# Fitting a helical minibinder to a DUF5615 protein

The surface this binder covers, on a bacterial DUF5615 domain-containing protein, runs from a pair of strands across neighbouring helices and loops. It mixes hydrophobic side chains with acidic and basic ones. The binder, 63 residues long, lays two helices over it.

Target: MKKILLDENLPKQLKRYFSAKFEVTSVPDLGWQSKKNGELLTALDEAGIDYLLTADKNLRYQQNLEKFNVKIIVLLTFDNRLKNLIAKINEIENKIKEANKSDKIIEIDLRRK

Starting binder: PLSLEEKHEIYEGGWQYARRERKRYIENGGSEAEIEKYAELIRIYARLAFWAAVQINKEEAAQ

Predicted structure:
């Protein structure tokens, strides 16, 4: 079962809308709000988390991403409010399942219709 | 019996403890075996903390 952590810049209530195939929680639920990028990535690997879901486009510029096992899923959206993300949850899940296993950064463009 | 919230706190505490001990052994020239023991405990507690957070979410959704 794949483990997803929702970054702090996404609404944590989104966790309830993922299918039962995923185990989902959020940075605030774990109390990890104070972890900086390298520390967060280390904690993700320690916990065996498969995906970090985030709206932060700048994470792709983090150094040494290839040394971590976690994959970063970047949501490209004009509107990251809960209702908008819920409406696109099936697309998000499908893109995660379709992702190339060799990629560390996976961008999901939700700005299109 | 402990609540899921109490379990989550215990697992977070164990994770922080294991991280501090691993760091202490590294800084004091501990053996590779001692350092790996605490690295494994880090992974165990981190996974348990994640599991507990997920169970708390499931309980909240069922209410």
């Amino acid at each position: 079962m794949k483990k997803i952590l929702l970054d702090e810049n996404l609404p944590k209530q989104l966790k309830r809308y993922f299918s039962a195939k995923f185990e989902v929680t959020s940075v605030p639920d774990l109390g990890w709000q104070s972890k900086k990028n390298g520390e967060l990535l280390t904690a993700l690997d320690e916990a065996g988390i498969d995906y970090l879901l985030t709206a932060d486009k700048n994470l792709r510029y983090q150094q040494n991403l290839e040394k971590f096992n976690v994959k970063i899923i970047v949501l490209l959206t004009f509107d990251n409010r809960l209702k908008n993300l819920i409406a696109k949850i099936n697309e998000i899940e499908n893109k995660i399942k379709e992702a190339n296993k060799s990629d560390k950064i996976i961008e999901i463009d939700l700005r299109r219709k | 019996p402990l609540s899921l919230e109490e379990k989550h706190e215990i697992y977070e505490g164990g994770w922080q403890y294991a991280r501090r001990e691993r760091k202490r052994y590294i800084e004091n020239g501990g053996s590779e075996a001692e350092i790996e023991k605490y690295a494994e405990l880090i992974r165990i507690y981190a996974r348990l903390a994640f599991w507990a957070a997920v169970q708390i979410n499931k309980e909240e959704a069922a209410q």

Every structure here, and every gain, loss or tie in binding, is a computational estimate rather than a measurement. Each variant is compared with the current lead, which at first is the starting binder.

## R43A

What does R43A do to binding?

Result: It is predicted to weaken binding. R43, in the binder's second helix, only grazes target E46. The alanine variant cannot be placed confidently, so its contacts are unknown, but losing a positive charge near that glutamate may matter.

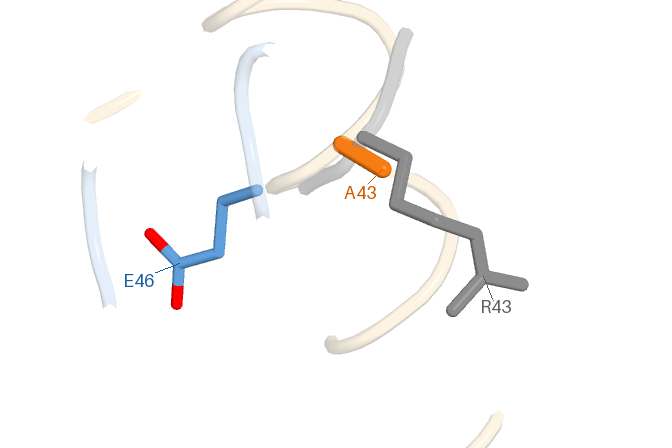
R43A near target E46, with the old side chain gray, the new one orange and the target's residues blue. These views use one predicted model apiece and draw its polar contacts as dashes; some don't hold up in repeat predictions, and the text doesn't count them.

## L4Y

Is binding lower or higher after L4Y?

Result: Higher, by prediction, and L4Y becomes the current lead. Neither leucine nor tyrosine at this position, early in the binder's first helix, keeps a steady hold on the target, so the contacts do not explain the gain.

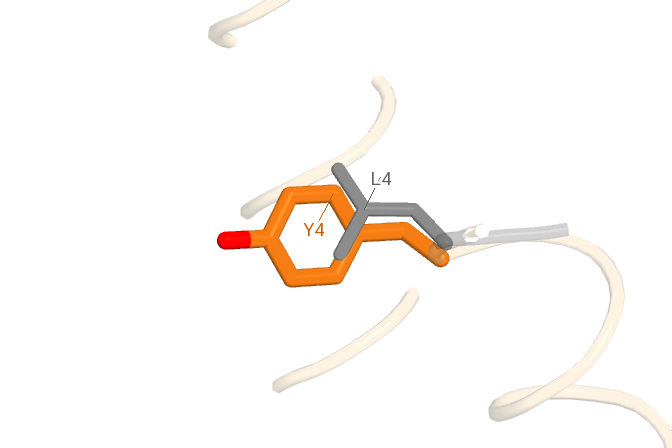
L4Y, with no target residue near enough to draw.

## A53R

If the A53R variant were built, would it beat the current lead?

Result: Probably not; it is expected to fall short. A53, in the binder's second helix, sits against target T25 and L30. Arginine keeps L30 but exchanges T25 for D29, hydrogen bonding to its backbone. Elsewhere, binder H8 leaves target L30, binder W15 leaves target K35, and binder N57 loses its bond to the target's V24 backbone. The long side chain may unsettle the fit in this background.

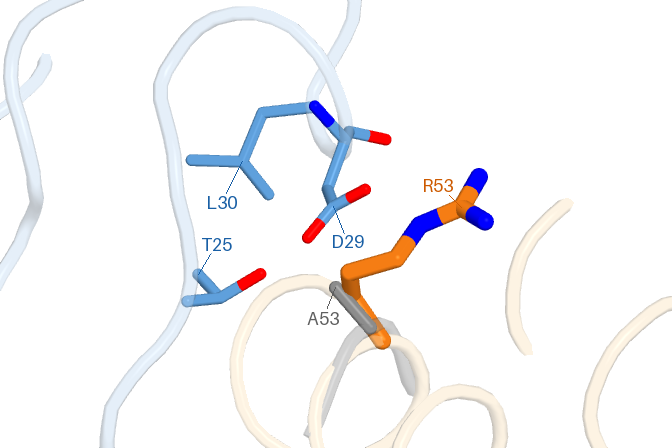
A53R with target T25, D29 and L30.

## V54Y

How does V54Y affect binding?

Result: Predicted binding weakens. V54, in the binder's second helix, brushes the target strand at E23 and V24. Tyrosine rests more fully against E23, but a ring may be too bulky this close to the strand.

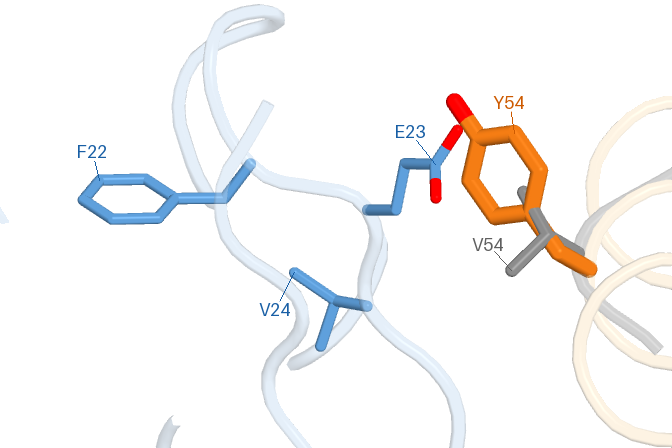
V54Y beside target F22, E23 and V24.

## I42R

Does I42R leave binding lower or higher?

Result: Neither; computed binding is essentially the same. I42, in the binder's second helix, lies against target E46, and arginine keeps that contact while adding a salt bridge. Binder R19 meanwhile switches its salt bridge from target E46 to E39. Binder H8 and E12 gain hydrogen bonds, while binder N57 loses those to target K15 and V24. The changes appear to cancel.

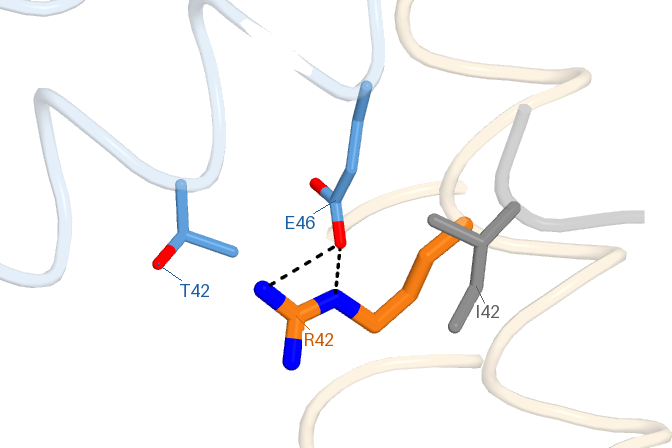
I42R with target T42 and E46.

## Q16D

Would a binder carrying Q16D outdo the current lead?

Result: Probably not; it is predicted to bind less well. Q16, in the binder's first helix, skims target K35. Aspartate offers the opposite charge to that lysine but makes no steady contact. Binder E12 gains a hydrogen bond to target W32, while binder R19 loses its salt bridge to target E46. Aspartate's short reach and poor fit in helices may both contribute.

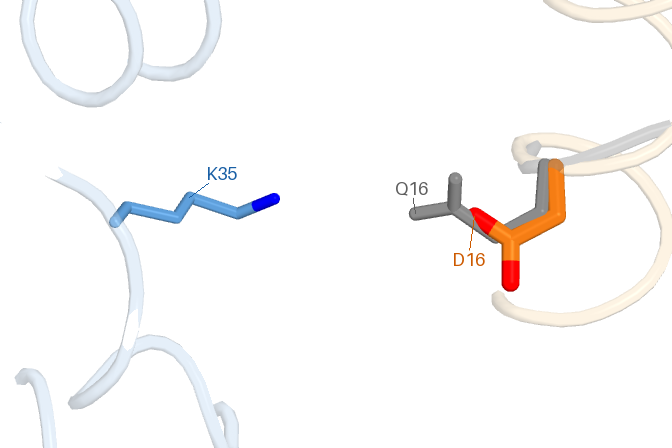
Q16D near target K35.

## V54H

What does V54H do to binding?

Result: It weakens predicted binding sharply. Where the binder's valine lightly meets target E23 and V24, histidine leaves no reliable model of the complex. Together with V54Y, this suggests that rings suit the position less well than compact valine.

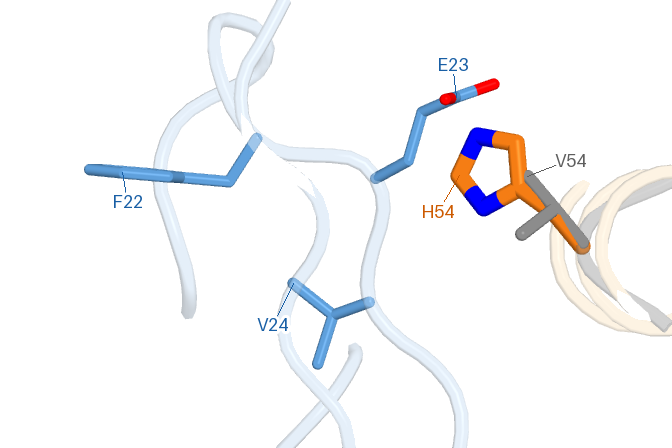
V54H beside target F22, E23 and V24.

## N57D

Is binding lower or higher with N57D?

Result: Lower, as modelled. N57, in the binder's second helix, leans on target K15 and hydrogen bonds to K15, T25 and the V24 backbone. Aspartate stays against K15 but replaces those bonds with salt bridges to target K15 and R16. Stripping water from a charged group may cost more here than the ion pairs repay.

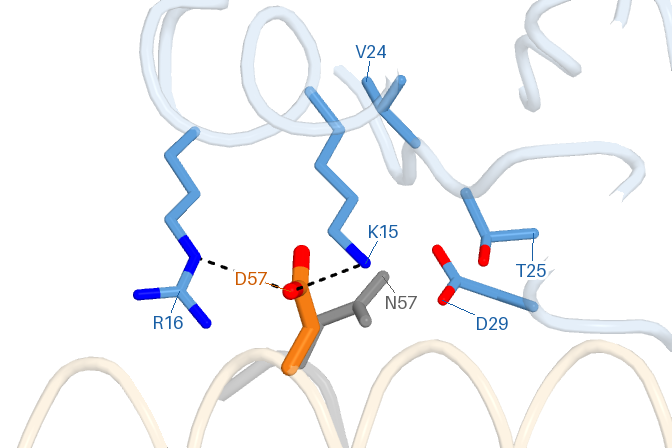
N57D among target K15, R16, V24, T25 and D29.

## W15R

If built, would W15R bind better than the current lead?

Result: Probably not; the prediction has them even. W15, in the binder's first helix, covers target W32, K35 and A43 and hydrogen bonds to E46. Arginine gives up that packing and brings a like charge near K35, but forms a salt bridge with E46. That bridge, with new contacts from binder H8, E12 and R43, may make up the difference.

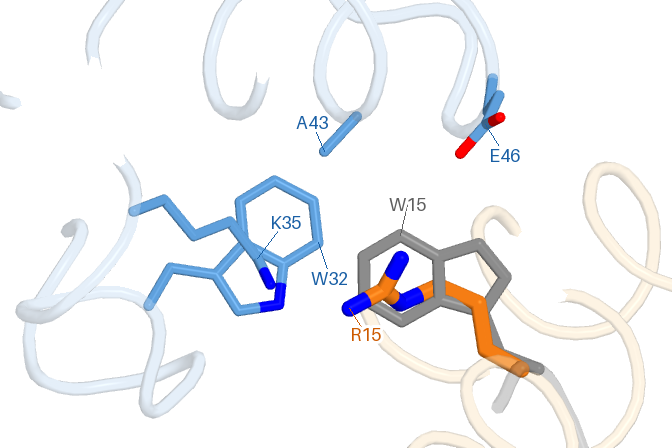
W15R with target W32, K35, A43 and E46.

## A49L

What effect does A49L have on binding?

Result: It strengthens predicted binding, making L4Y/A49L the current lead. A49, in the binder's second helix, just reaches target L30, and leucine lightly touches both L30 and W32. Binder H8 moves from target L30 to a hydrogen bond with the D29 backbone, and binder R43 settles against target E46 as binder W15 and R19 lose their bonds to it. Leucine may better fill the space by the hydrophobic pair, though such light contacts make this uncertain.

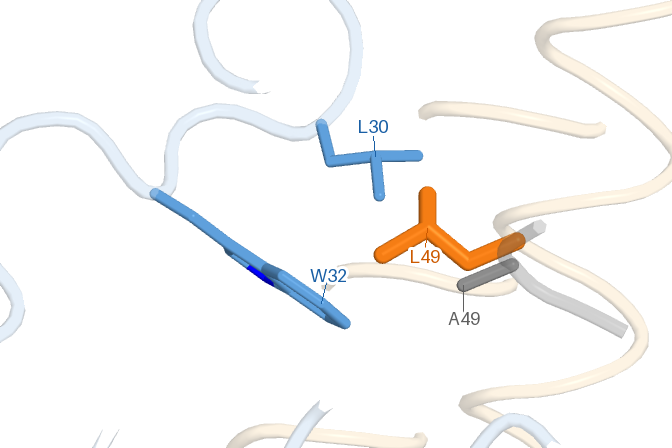
A49L near target L30 and W32.

## A53R on L4Y/A49L

In this background, is binding lower or higher after A53R?

Result: Neither; it is predicted to stay about level, so alanine remains. The binder's A53 now rests on target T25 alone. This time arginine keeps T25 while adding D29, L30 and the bond to the D29 backbone. Binder W15 and R19 regain their bonds to target E46, while binder H8 and R43 lose their contacts. Since A49L is the only difference from the earlier A53R variant, the cost of arginine seems to depend on its neighbour.

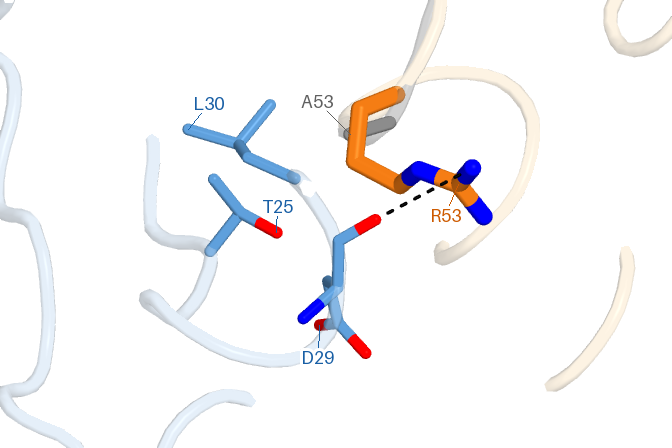
A53R in the L4Y/A49L binder, with target T25, D29 and L30.

## F50I

Would the F50I variant, once made, beat the current lead?

Result: Probably not; it is expected to fall far short. F50, in the binder's second helix, spans target K3, E23, T25 and I49. Isoleucine keeps T25 and I49 and picks up L30 and A47, but loses K3 and E23. Binder A53 also leaves target T25, and the contacts around target E46 reshuffle. The broad, flat ring appears to cover the strands in a way that a branched side chain cannot.

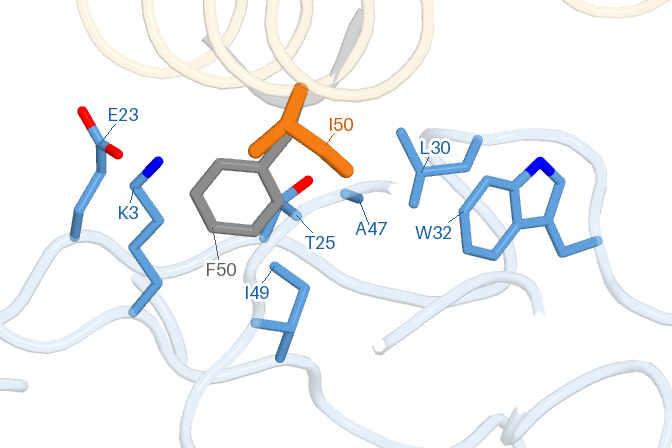
F50I among target K3, E23, T25, L30, W32, A47 and I49.

## K7L

What does K7L do to binding?

Result: Nothing notable; computed binding holds steady. Neither lysine nor leucine at this site in the binder's first helix makes a lasting target contact, which fits the lack of effect.

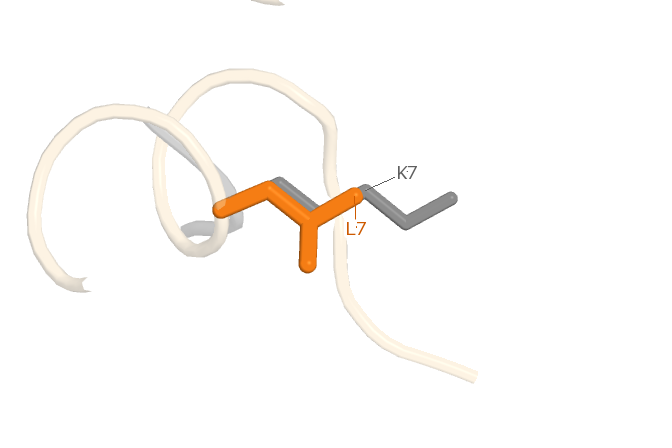
K7L, with no target residue within drawing range.

## W15Y

Does binding end up lower or higher after W15Y?

Result: Higher in the prediction, and L4Y/W15Y/A49L becomes the current lead. The binder's tryptophan lies against target W32 and K35. Tyrosine keeps both and adds a hydrogen bond to K35, while binder L49 closes up on target L30. A smaller ring bearing a hydroxyl plausibly suits this loop, offering packing and a polar partner for the lysine together.

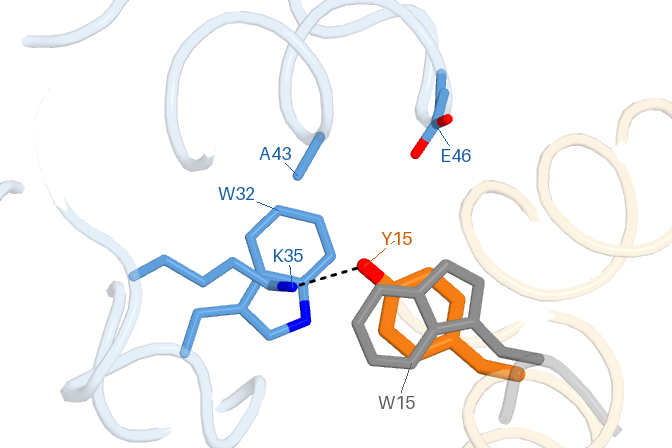
W15Y with target W32, K35, A43 and E46.

## N57S

If N57S were built, would it beat the current lead?

Result: Probably not; they are predicted to be even, and asparagine stays. The binder's serine still touches and hydrogen bonds to target K15, losing only the bond to the V24 backbone. That bond therefore seems dispensable, and the comparison with N57D points to a preference for an uncharged polar group.

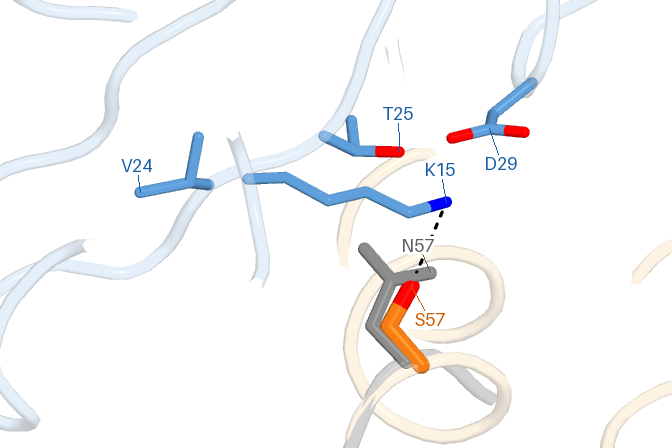
N57S among target K15, V24, T25 and D29.

## E12D

How does E12D change binding?

Result: Hardly at all, by prediction. E12, in the binder's first helix, grazes target L30 and G31, and the shorter aspartate grazes only L30. Binder L49 gains contact with target W32, to no clear benefit. The length of this peripheral acid seems to matter little.

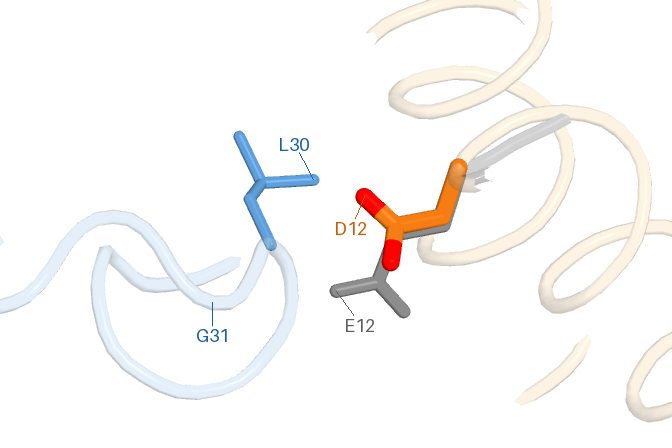
E12D near target L30 and G31.

## E60S

Is binding lower or higher after E60S?

Result: Neither; modelled binding is much the same. E60, late in the binder's second helix, forms a salt bridge with target R16, which serine scarcely reaches. Binder N57 also loses its hydrogen bonds to target K15 and V24. These polar links at the interface's edge may be worth little more than bonds to water.

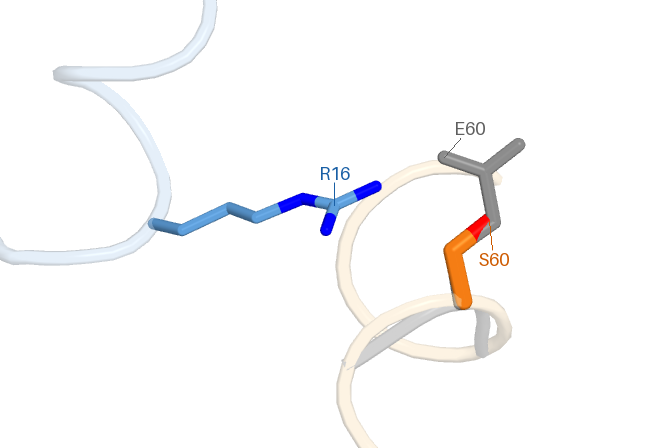
E60S near target R16.

## What this target wants from a binder

The best design is L4Y/W15Y/A49L, predicted to bind far better than the starting binder and with a confidently modelled interface.

Final binder: PLSYEEKHEIYEGGYQYARRERKRYIENGGSEAEIEKYAELIRIYARLLFWAAVQINKEEAAQ

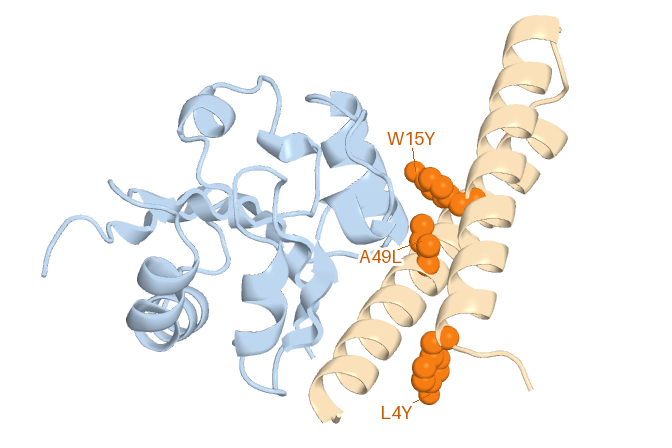
The final complex, with the target pale blue, the binder pale orange and the side chains that differ from the start as orange spheres.

The predictions favor a hydrophobic and aromatic centre: binder F50 across target K3, E23, T25 and I49, binder L49 against target L30, and binder Y15 on target W32 and K35. They also favor binder Y4, for reasons the contacts do not reveal.

Around that centre, the predictions support keeping binder R43 by target E46, compact V54 by target E23, and uncharged asparagine or serine at binder position 57 by target K15. Alanine suffices at binder position 53, where arginine at best ties. Binder positions 7, 12, 42 and 60 tolerate the substitutions tried.

On the binder, the choices predicted to hurt most are isoleucine at 50 and histidine at 54, followed by tyrosine at 54, alanine at 43 and aspartate at 16 or 57. No variant that adds a salt bridge at its substituted position improves predicted binding, so charge pairing alone looks a poor guide to this surface.